# Reading a Binder for Ribosomal RNA Methyltransferase H, One Replacement at a Time

The target is bacterial ribosomal RNA large subunit methyltransferase H, possibly a single domain of it.

Target sequence: MKPIRLIVIGQTKAPYFRDACAHYLDALRRYLPAEEVVVRDGKSADPARRKAEEAKSLLARLGPRDFLVVLDEHGHSLPSRELAGKLRGMIEDPGRAPCFVVGGAFGLDAIVLARADCTLALGPGTLPHELARVVLYEQLYRAAAINAGAPYHH

Starting binder: MPSPIEIVRAFDDRLDFFERELREAEARGDAAEAELWRRLLEEFGGLYDRFMADVRERRRRRR

In silico complex, binder last:
Amino acid sequence: MKPIRLIVIGQTKAPYFRDACAHYLDALRRYLPAEEVVVRDGKSADPARRKAEEAKSLLARLGPRDFLVVLDEHGHSLPSRELAGKLRGMIEDPGRAPCFVVGGAFGLDAIVLARADCTLALGPGTLPHELARVVLYEQLYRAAAINAGAPYHH
Amino acid sequence: MPSPIEIVRAFDDRLDFFERELREAEARGDAAEAELWRRLLEEFGGLYDRFMADVRERRRRRR
């Protein structure tokens, strides 16, 4: 099985968010292969140029057949149970390993959104990008646990 | 950077969702699923507490 890729822009800085991301990534890995891919923050002082730099680096990590899921506040908003079902279906597909992308502090360049196979919102309004990472990792762990008939550990 | 209020709302939404799913799993008698939601509720509650402690510490330093 190809690993699920969790693509983030820049390292998680707040210790509590970093610890939570590590916790849920470790938990997810007990069910299926997964890896975090850290794309370097753009260097430009101009936010638009920074986003473009980050987008170029991110897209260079993708092949033409990768299934790209983008987490964006303007993405398709689903009730929480429907979102869980959608994520479960994505991680069950043996034909392709999905790539999940969470934007950096400045969001994502339009060219990433145009490449996306699916664009989802993770909840009401704007999440800070590091909390969005935690929520994504938690949701993927939960989806994997439900698919496997978990929970098995206390 | 989002305001602390926006972050609190996001935490509240996630905790409310977990609580609703826990109640529904308990009503169905699905002990395995209920344990999953209970664990997530506890874990995100702890994360929220750490976030709020950081917010309070930053405010104390600015006074």

The structures and effects described here are computed, not measured: they are likely, but no experiment has checked them.

## Helix 1 and the start of helix 2

Problem: Position 7 lies in the binder's helix 1. The first mutant carries I7T, which trades a greasy side chain for a smaller, more polar one. Does the binder gain or lose?

Solution: Predicted binding is improved, and T7 joins the running best. I7 rests against the target's P128, and T7 still does. Elsewhere, L36 of the binder loses its contacts with the target's Y141 and I146. The contacts therefore don't explain the gain.

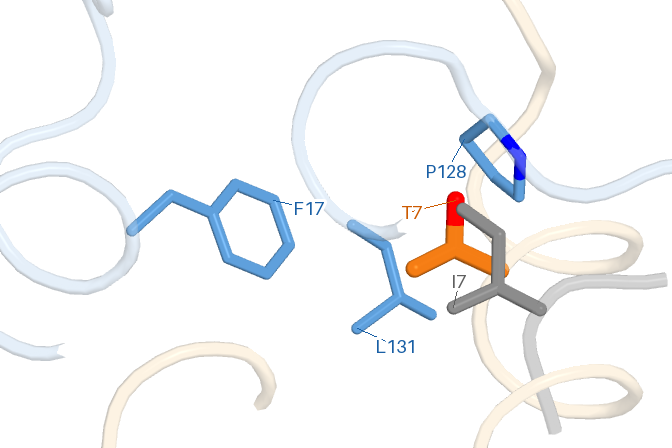
I7T, with the old side chain in gray, the new one in orange and the target's F17, P128 and L131 in blue. The close-ups each come from a single predicted structure, whose polar contacts are dashed; some don't hold up in repeat predictions, and the text doesn't count them.

Problem: The next mutant has two replacements. R14L removes a positive charge from helix 1, and L36I changes only the branching of a greasy side chain in helix 2. What does the pair do?

Solution: The double mutant is a better predicted binder and becomes the running best. R14 hydrogen-bonds to the backbone of the target's L122 and lies against V135. L14 gives up that bond but touches P124, L127, L131 and V135. I36 keeps the contact with R142 and adds Y152. A greasy residue probably suits the largely nonpolar surroundings of position 14, though this mutant can't divide the credit between its two replacements.

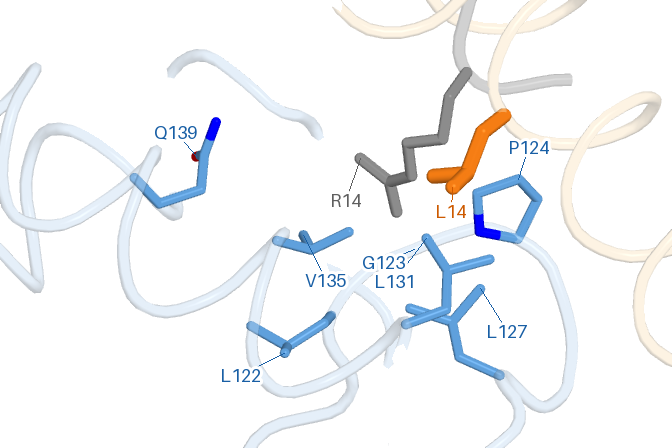
R14L beside the target's L122, G123, P124, L127, L131, V135 and Q139.

Problem: I36F puts an aromatic ring at position 36 in helix 2. Is a larger, flat side chain worth having there?

Solution: Predicted binding is essentially unchanged, so I36 stays. Both side chains touch the target's R142, but F36 meets P151 where I36 meets Y152. Nearby, W37 gains R142 and F44 gains Y24, while R39 loses H154. These gains and losses may roughly cancel.

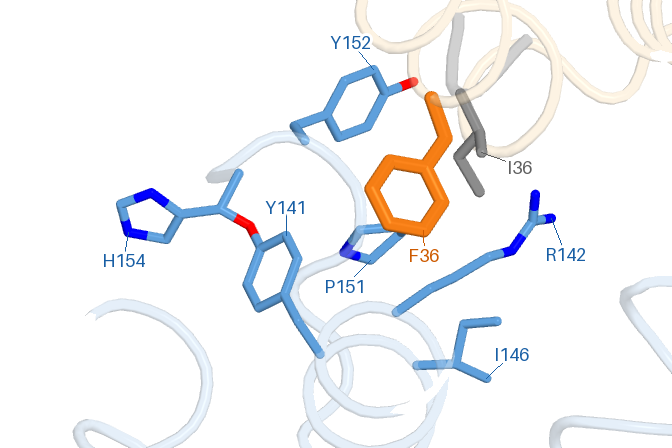
I36F, drawn with the target's Y141, R142, I146, P151, Y152 and H154.

Problem: L14K returns a positive charge to position 14 in helix 1, this time as the only replacement. Can a long, charged chain do the work of leucine?

Solution: This replacement is predicted to be very harmful, and L14 is kept. Of the four target residues that L14 touches (P124, L127, L131 and V135), K14 holds only V135. A few contacts appear elsewhere, including T7 with P128, but they don't make up the loss. The likely reason is that a charged lysine is a poor match for a mostly nonpolar patch.

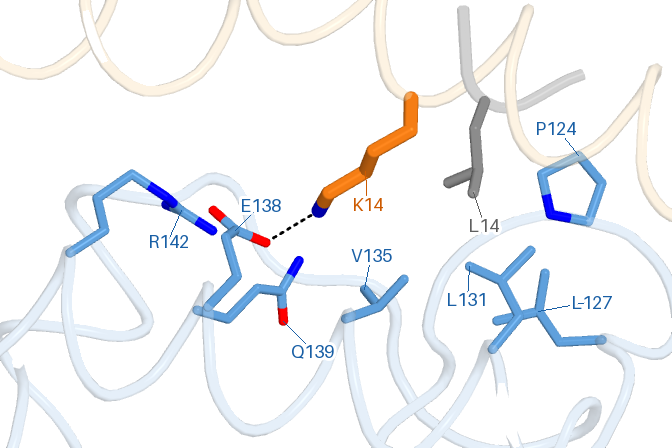
L14K near the target's P124, L127, L131, V135, E138, Q139 and R142.

Problem: E21K reverses a charge further along helix 1. How much does that matter?

Solution: Predicted binding is reduced, and E21 remains. Neither side chain has a lasting contact with the target, so the cause isn't visible at position 21 itself. What does change is at a distance: the binder's E33 loses its salt bridge with the target's R81, and R39 loses H154. Why a replacement at position 21 would do this is unclear.

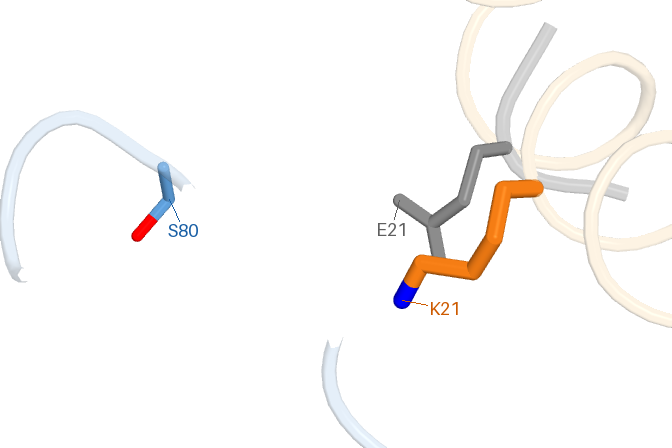
E21K, with the target's S80 as the nearest residue drawn.

## Along helix 2, and the far end of helix 1

Problem: Two replacements arrive together in helix 2. E33L swaps a negative charge for a greasy side chain near the helix's start, and F51L swaps an aromatic ring for a smaller aliphatic group near its far end. Will the binder tolerate both?

Solution: The double mutant is a far poorer predicted binder and is set aside. E33 forms a salt bridge with the target's R81, and F51 lies against the target's Y16. With both replaced, the model no longer settles on a trustworthy placement, so there are no new contacts to read. Leucine cannot form a salt bridge, which may contribute, but the share of each replacement is unknown.

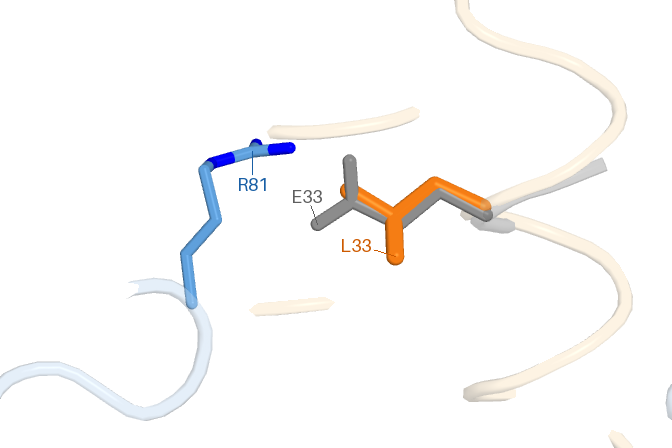
E33L, laid onto the earlier design's pose, beside the target's R81.

Problem: L40A trims a greasy side chain in the middle of helix 2, while R50E reverses a charge further along it. What is the combined effect?

Solution: The pair is expected to hurt binding badly, and neither is carried forward. L40 touches the target's E138. R50 touches Y16 and forms a salt bridge with D19. The mutant again has no reliable docked position. A glutamate at position 50 would face D19 with a like charge, a plausible source of trouble, but L40A may share the blame.

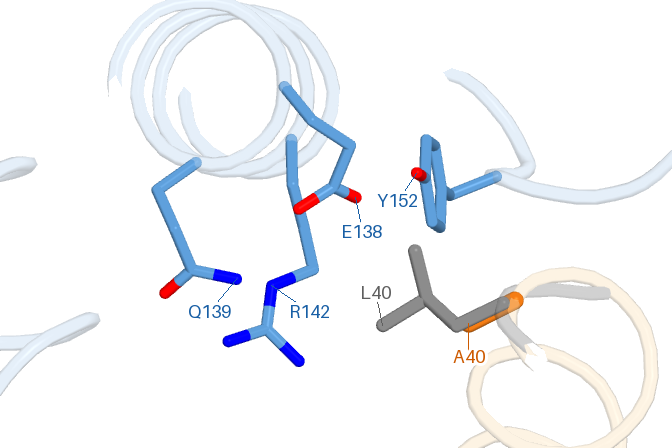
L40A, laid onto the earlier design's pose, with the target's E138, Q139, R142 and Y152.

Problem: T7I restores the original isoleucine in helix 1, and I36L restores the original leucine in helix 2. Do the older residues still serve?

Solution: The double mutant is a poorer predicted binder, so T7 and I36 stay. The direct contacts hardly move: position 7 grazes the target's F17 and P128 either way, and position 36 meets R142 and Y152 either way. The losses lie elsewhere, in L14 with L127, R39 with H154, and the hydrogen bond from D54 to Y16. The two effects cannot be separated here.

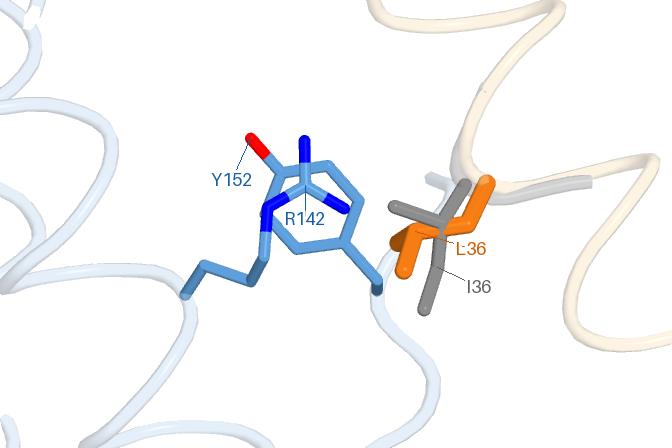
I36L, with the target's R142 and Y152.

Problem: R28Y, near the end of helix 1, replaces a positive charge with an aromatic ring. Is that an advantage?

Solution: It is predicted to impair binding, and R28 is retained. R28 sits near the target's R81, a like charge, so its removal might look favorable. Yet Y28 finds no lasting partner on the target, and the contacts don't account for the decline.

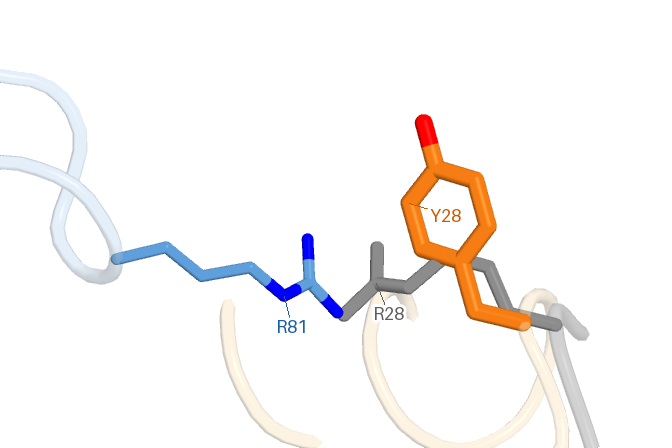
R28Y and the target's R81.

## The middle of helix 2 and its neighbors

Problem: W37F exchanges one aromatic side chain in helix 2 for a smaller one. What follows from the lost bulk?

Solution: Predicted binding is improved, and F37 enters the running best. W37 only grazes the target's R142; F37 grazes both R142 and S80. More changes around it. E33 gives up its salt bridge with R81 but hydrogen-bonds to S80, E43 gains a hydrogen bond to H153, and F44 gains Y24. Perhaps the smaller ring lets these neighbors settle better.

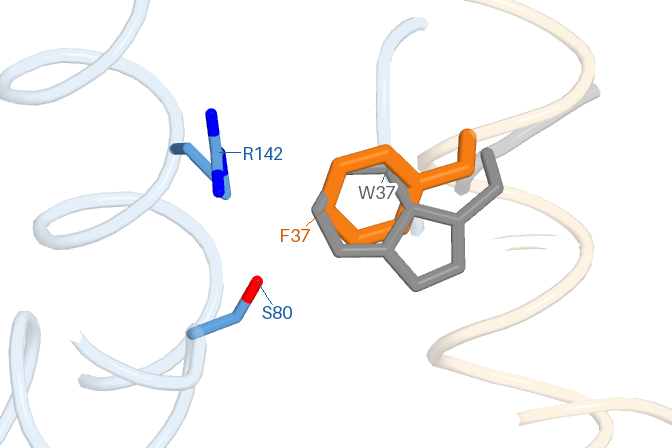
W37F, with the target's S80 and R142.

Problem: I36L now comes as the only replacement, in helix 2 of the new running best. Can so small a change in branching matter?

Solution: It is expected to hurt, and I36 stays. Both side chains touch the target's R142 and Y152, so the direct contacts don't explain the drop. Three others disappear: the binder's F17 with S77, the salt bridge from D30 to R81, and the hydrogen bond from E33 to S80.

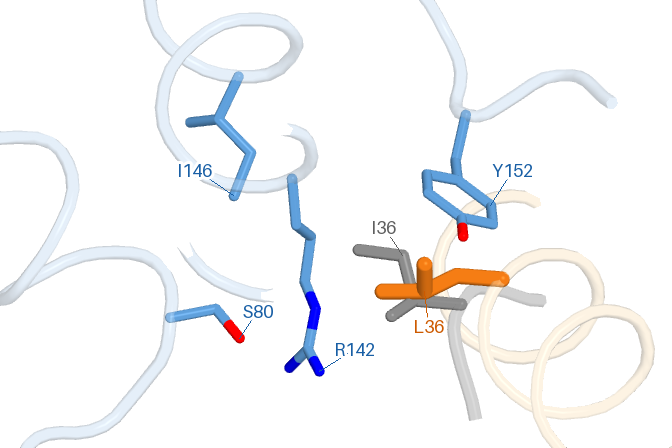
I36L beside the target's S80, R142, I146 and Y152.

Problem: L47N places a polar side chain in the second half of helix 2, and R50K, one turn on, keeps the positive charge but changes its carrier. Does the pair hold?

Solution: This mutant is a far poorer predicted binder, and the running best stands. L47 lies against the target's Y16, F17 and A20, while R50 touches Y16 and pairs with D19. After the replacements, the model gives no dependable pose. Polar asparagine probably fits L47's largely greasy surroundings badly, but R50K could also contribute.

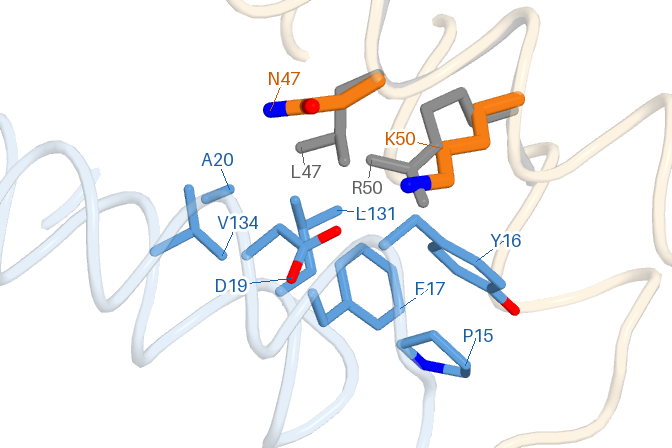
L47N and R50K, laid onto the earlier design's pose, with the target's P15, Y16, F17, D19, A20, L131 and V134.

Problem: F11L, in helix 1, keeps a greasy side chain but removes its aromatic ring. Is greasiness enough?

Solution: Apparently not: the replacement is predicted to be severely harmful, and F11 is kept. F11 sits against the target's F17 and L131, and with L11 the model loses its confident placement. Leucine's smaller, non-aromatic side chain may not replace the ring's contact with F17.

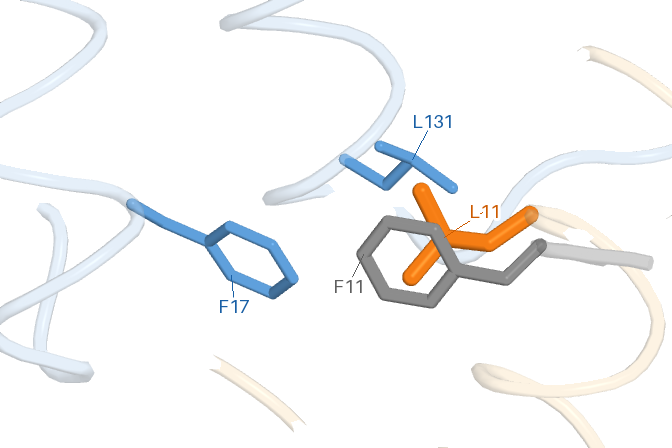
F11L, with the target's F17 and L131.

## Around R81, Y152 and the outer positions

Problem: A32L enlarges a small side chain near the start of helix 2. Does the extra greasy surface pay?

Solution: Predicted binding is about the same, so A32 stays. A32 grazes the target's R81, whereas L32 rests firmly against R81 and Y152, and E33 gains a contact with S80. Against that, the binder's F17 loses S77 and E43 loses its hydrogen bond to H153. The new contacts may simply offset the lost ones.

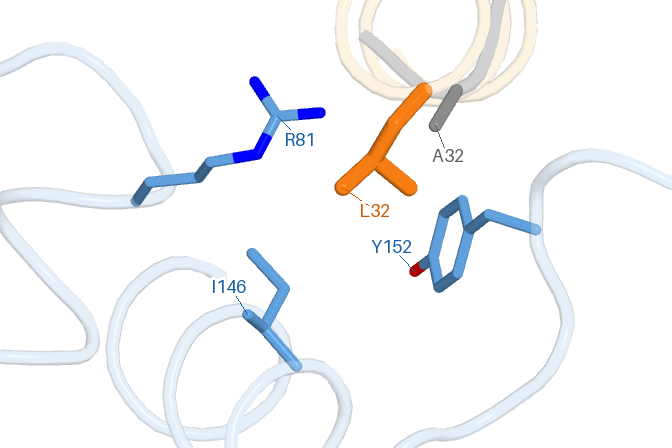
A32L near the target's R81, I146 and Y152.

Problem: E43L, in the middle of helix 2, replaces a charged side chain with a greasy one. Which does this spot prefer?

Solution: The leucine mutant is a poorer predicted binder, and E43 remains. E43 hydrogen-bonds to the target's Y24 and H153. L43 touches Y24 and H154 but cannot hydrogen-bond through its side chain, a likely part of the cost. E33 also loses its bond to S80, and F44 loses Y24 and E138.

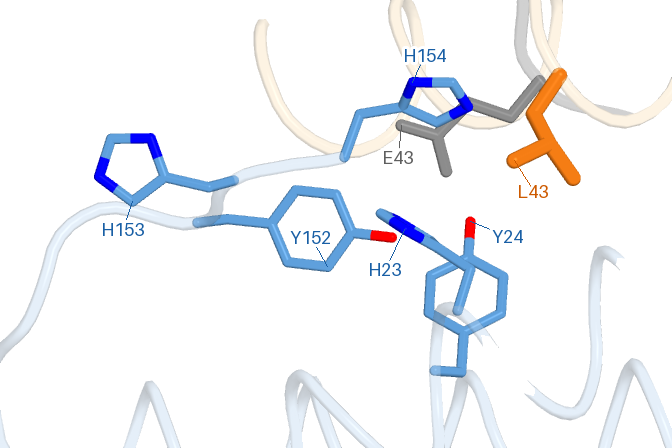
E43L, with the target's H23, Y24, Y152, H153 and H154.

Problem: P2S alters the loop before helix 1, and E33N shortens a side chain in helix 2 and removes its charge. How does the binder fare with both?

Solution: Predicted binding is greatly reduced, and neither replacement is kept. S2 still touches the target's P128, as P2 does. E33 hydrogen-bonds to S80, both to its side chain and to its backbone, while N33 only grazes R81. D30 also loses its salt bridge with R81. The shorter asparagine may not reach S80, though P2S is not cleared of blame.

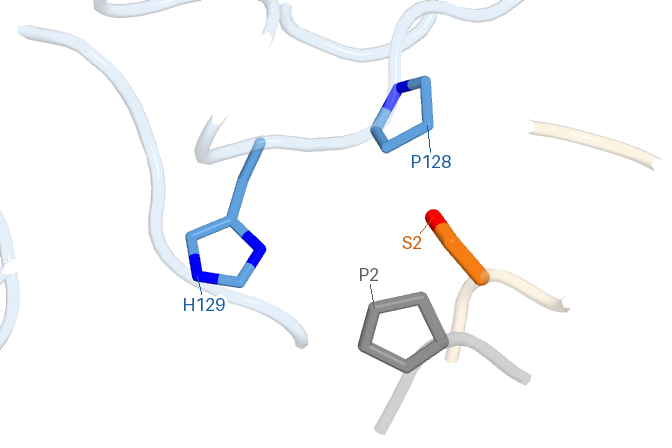
P2S beside the target's P128 and H129.

Problem: R62A removes a positive charge almost at the end of the chain. Does anything change?

Solution: The replacement is predicted to be harmless, but it brings no gain, so R62 stays. Neither side chain has a lasting contact with the target, which fits the flat result.

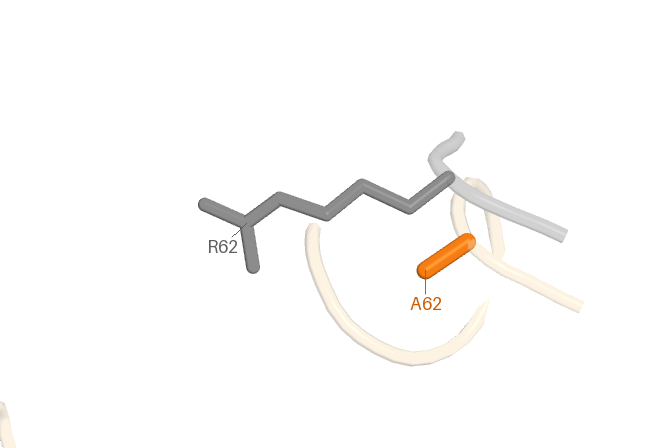
R62A, with no target residue close enough to be drawn.

Problem: D30L puts a greasy side chain in the loop between the helices, in place of a negative charge, and L47F puts a ring at position 47 in helix 2. Can the interface absorb them?

Solution: The pair is expected to hurt binding severely, and the running best is unchanged. D30 forms a salt bridge with the target's R81, and L47 touches Y16, F17 and A20. No trustworthy pose survives. L30 cannot form the salt bridge and F47 may be too bulky, but the result doesn't show which matters more.

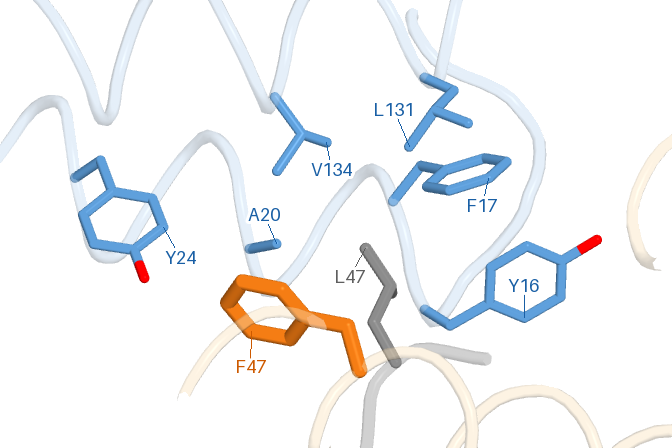
L47F, with the target's Y16, F17, A20, Y24, L131 and V134.

Problem: F18Y adds a hydroxyl group to a ring in helix 1. Is it noticed?

Solution: Predicted binding is unchanged, and F18 stays. F18 has no lasting contact with the target; Y18 brushes V135. E43 loses its hydrogen bond to H153, yet the prediction hardly responds.

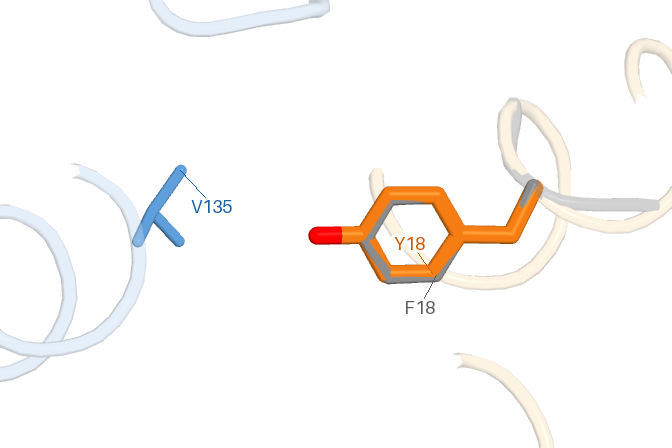
F18Y and the target's V135.

## The best design and what this target wants

The overall best is the W37F mutant, which carries I7T, R14L, L36I and W37F. It is a far better predicted binder than the starting design.

Final binder: MPSPIETVRAFDDLLDFFERELREAEARGDAAEAEIFRRLLEEFGGLYDRFMADVRERRRRRR

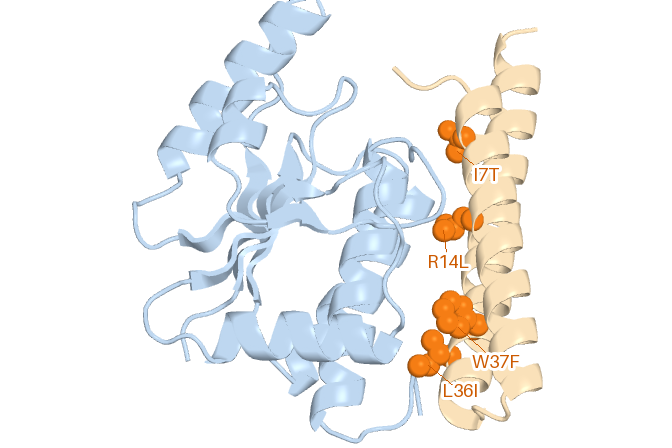
The whole final complex, target in pale blue and binder in pale orange, with the side chains that differ from the start as orange spheres.

In helix 1, the predictions favor a greasy side chain at position 14, against the target's L131 and V135, and lysine there is strongly disfavored. Position 11 favors phenylalanine, against F17 and L131; leucine falls well short.

In helix 2, position 36 favors isoleucine by R142 and Y152. Phenylalanine does about as well, but leucine does worse. Position 37 favors phenylalanine over tryptophan. Position 43 calls for a side chain that can hydrogen-bond to Y24, which glutamate can and leucine cannot.

Other lessons are less certain, because the replacements came in pairs. Keeping negative charges at positions 30 and 33, near R81 and S80, looks prudent. So does keeping leucine at 40 and 47, arginine at 50 by D19, and phenylalanine at 51 by Y16. Every pair that disturbed these positions did much worse. Threonine at position 7 is favored, though its contacts don't say why.

Positions 18, 32 and 62 tolerate the replacements tried. Lack of contact is no guarantee of freedom, however: E21K and R28Y are both predicted to be harmful. Above all, the predictions advise against placing a charge in the greasy patch around L131, or giving up the polar partners of Y24.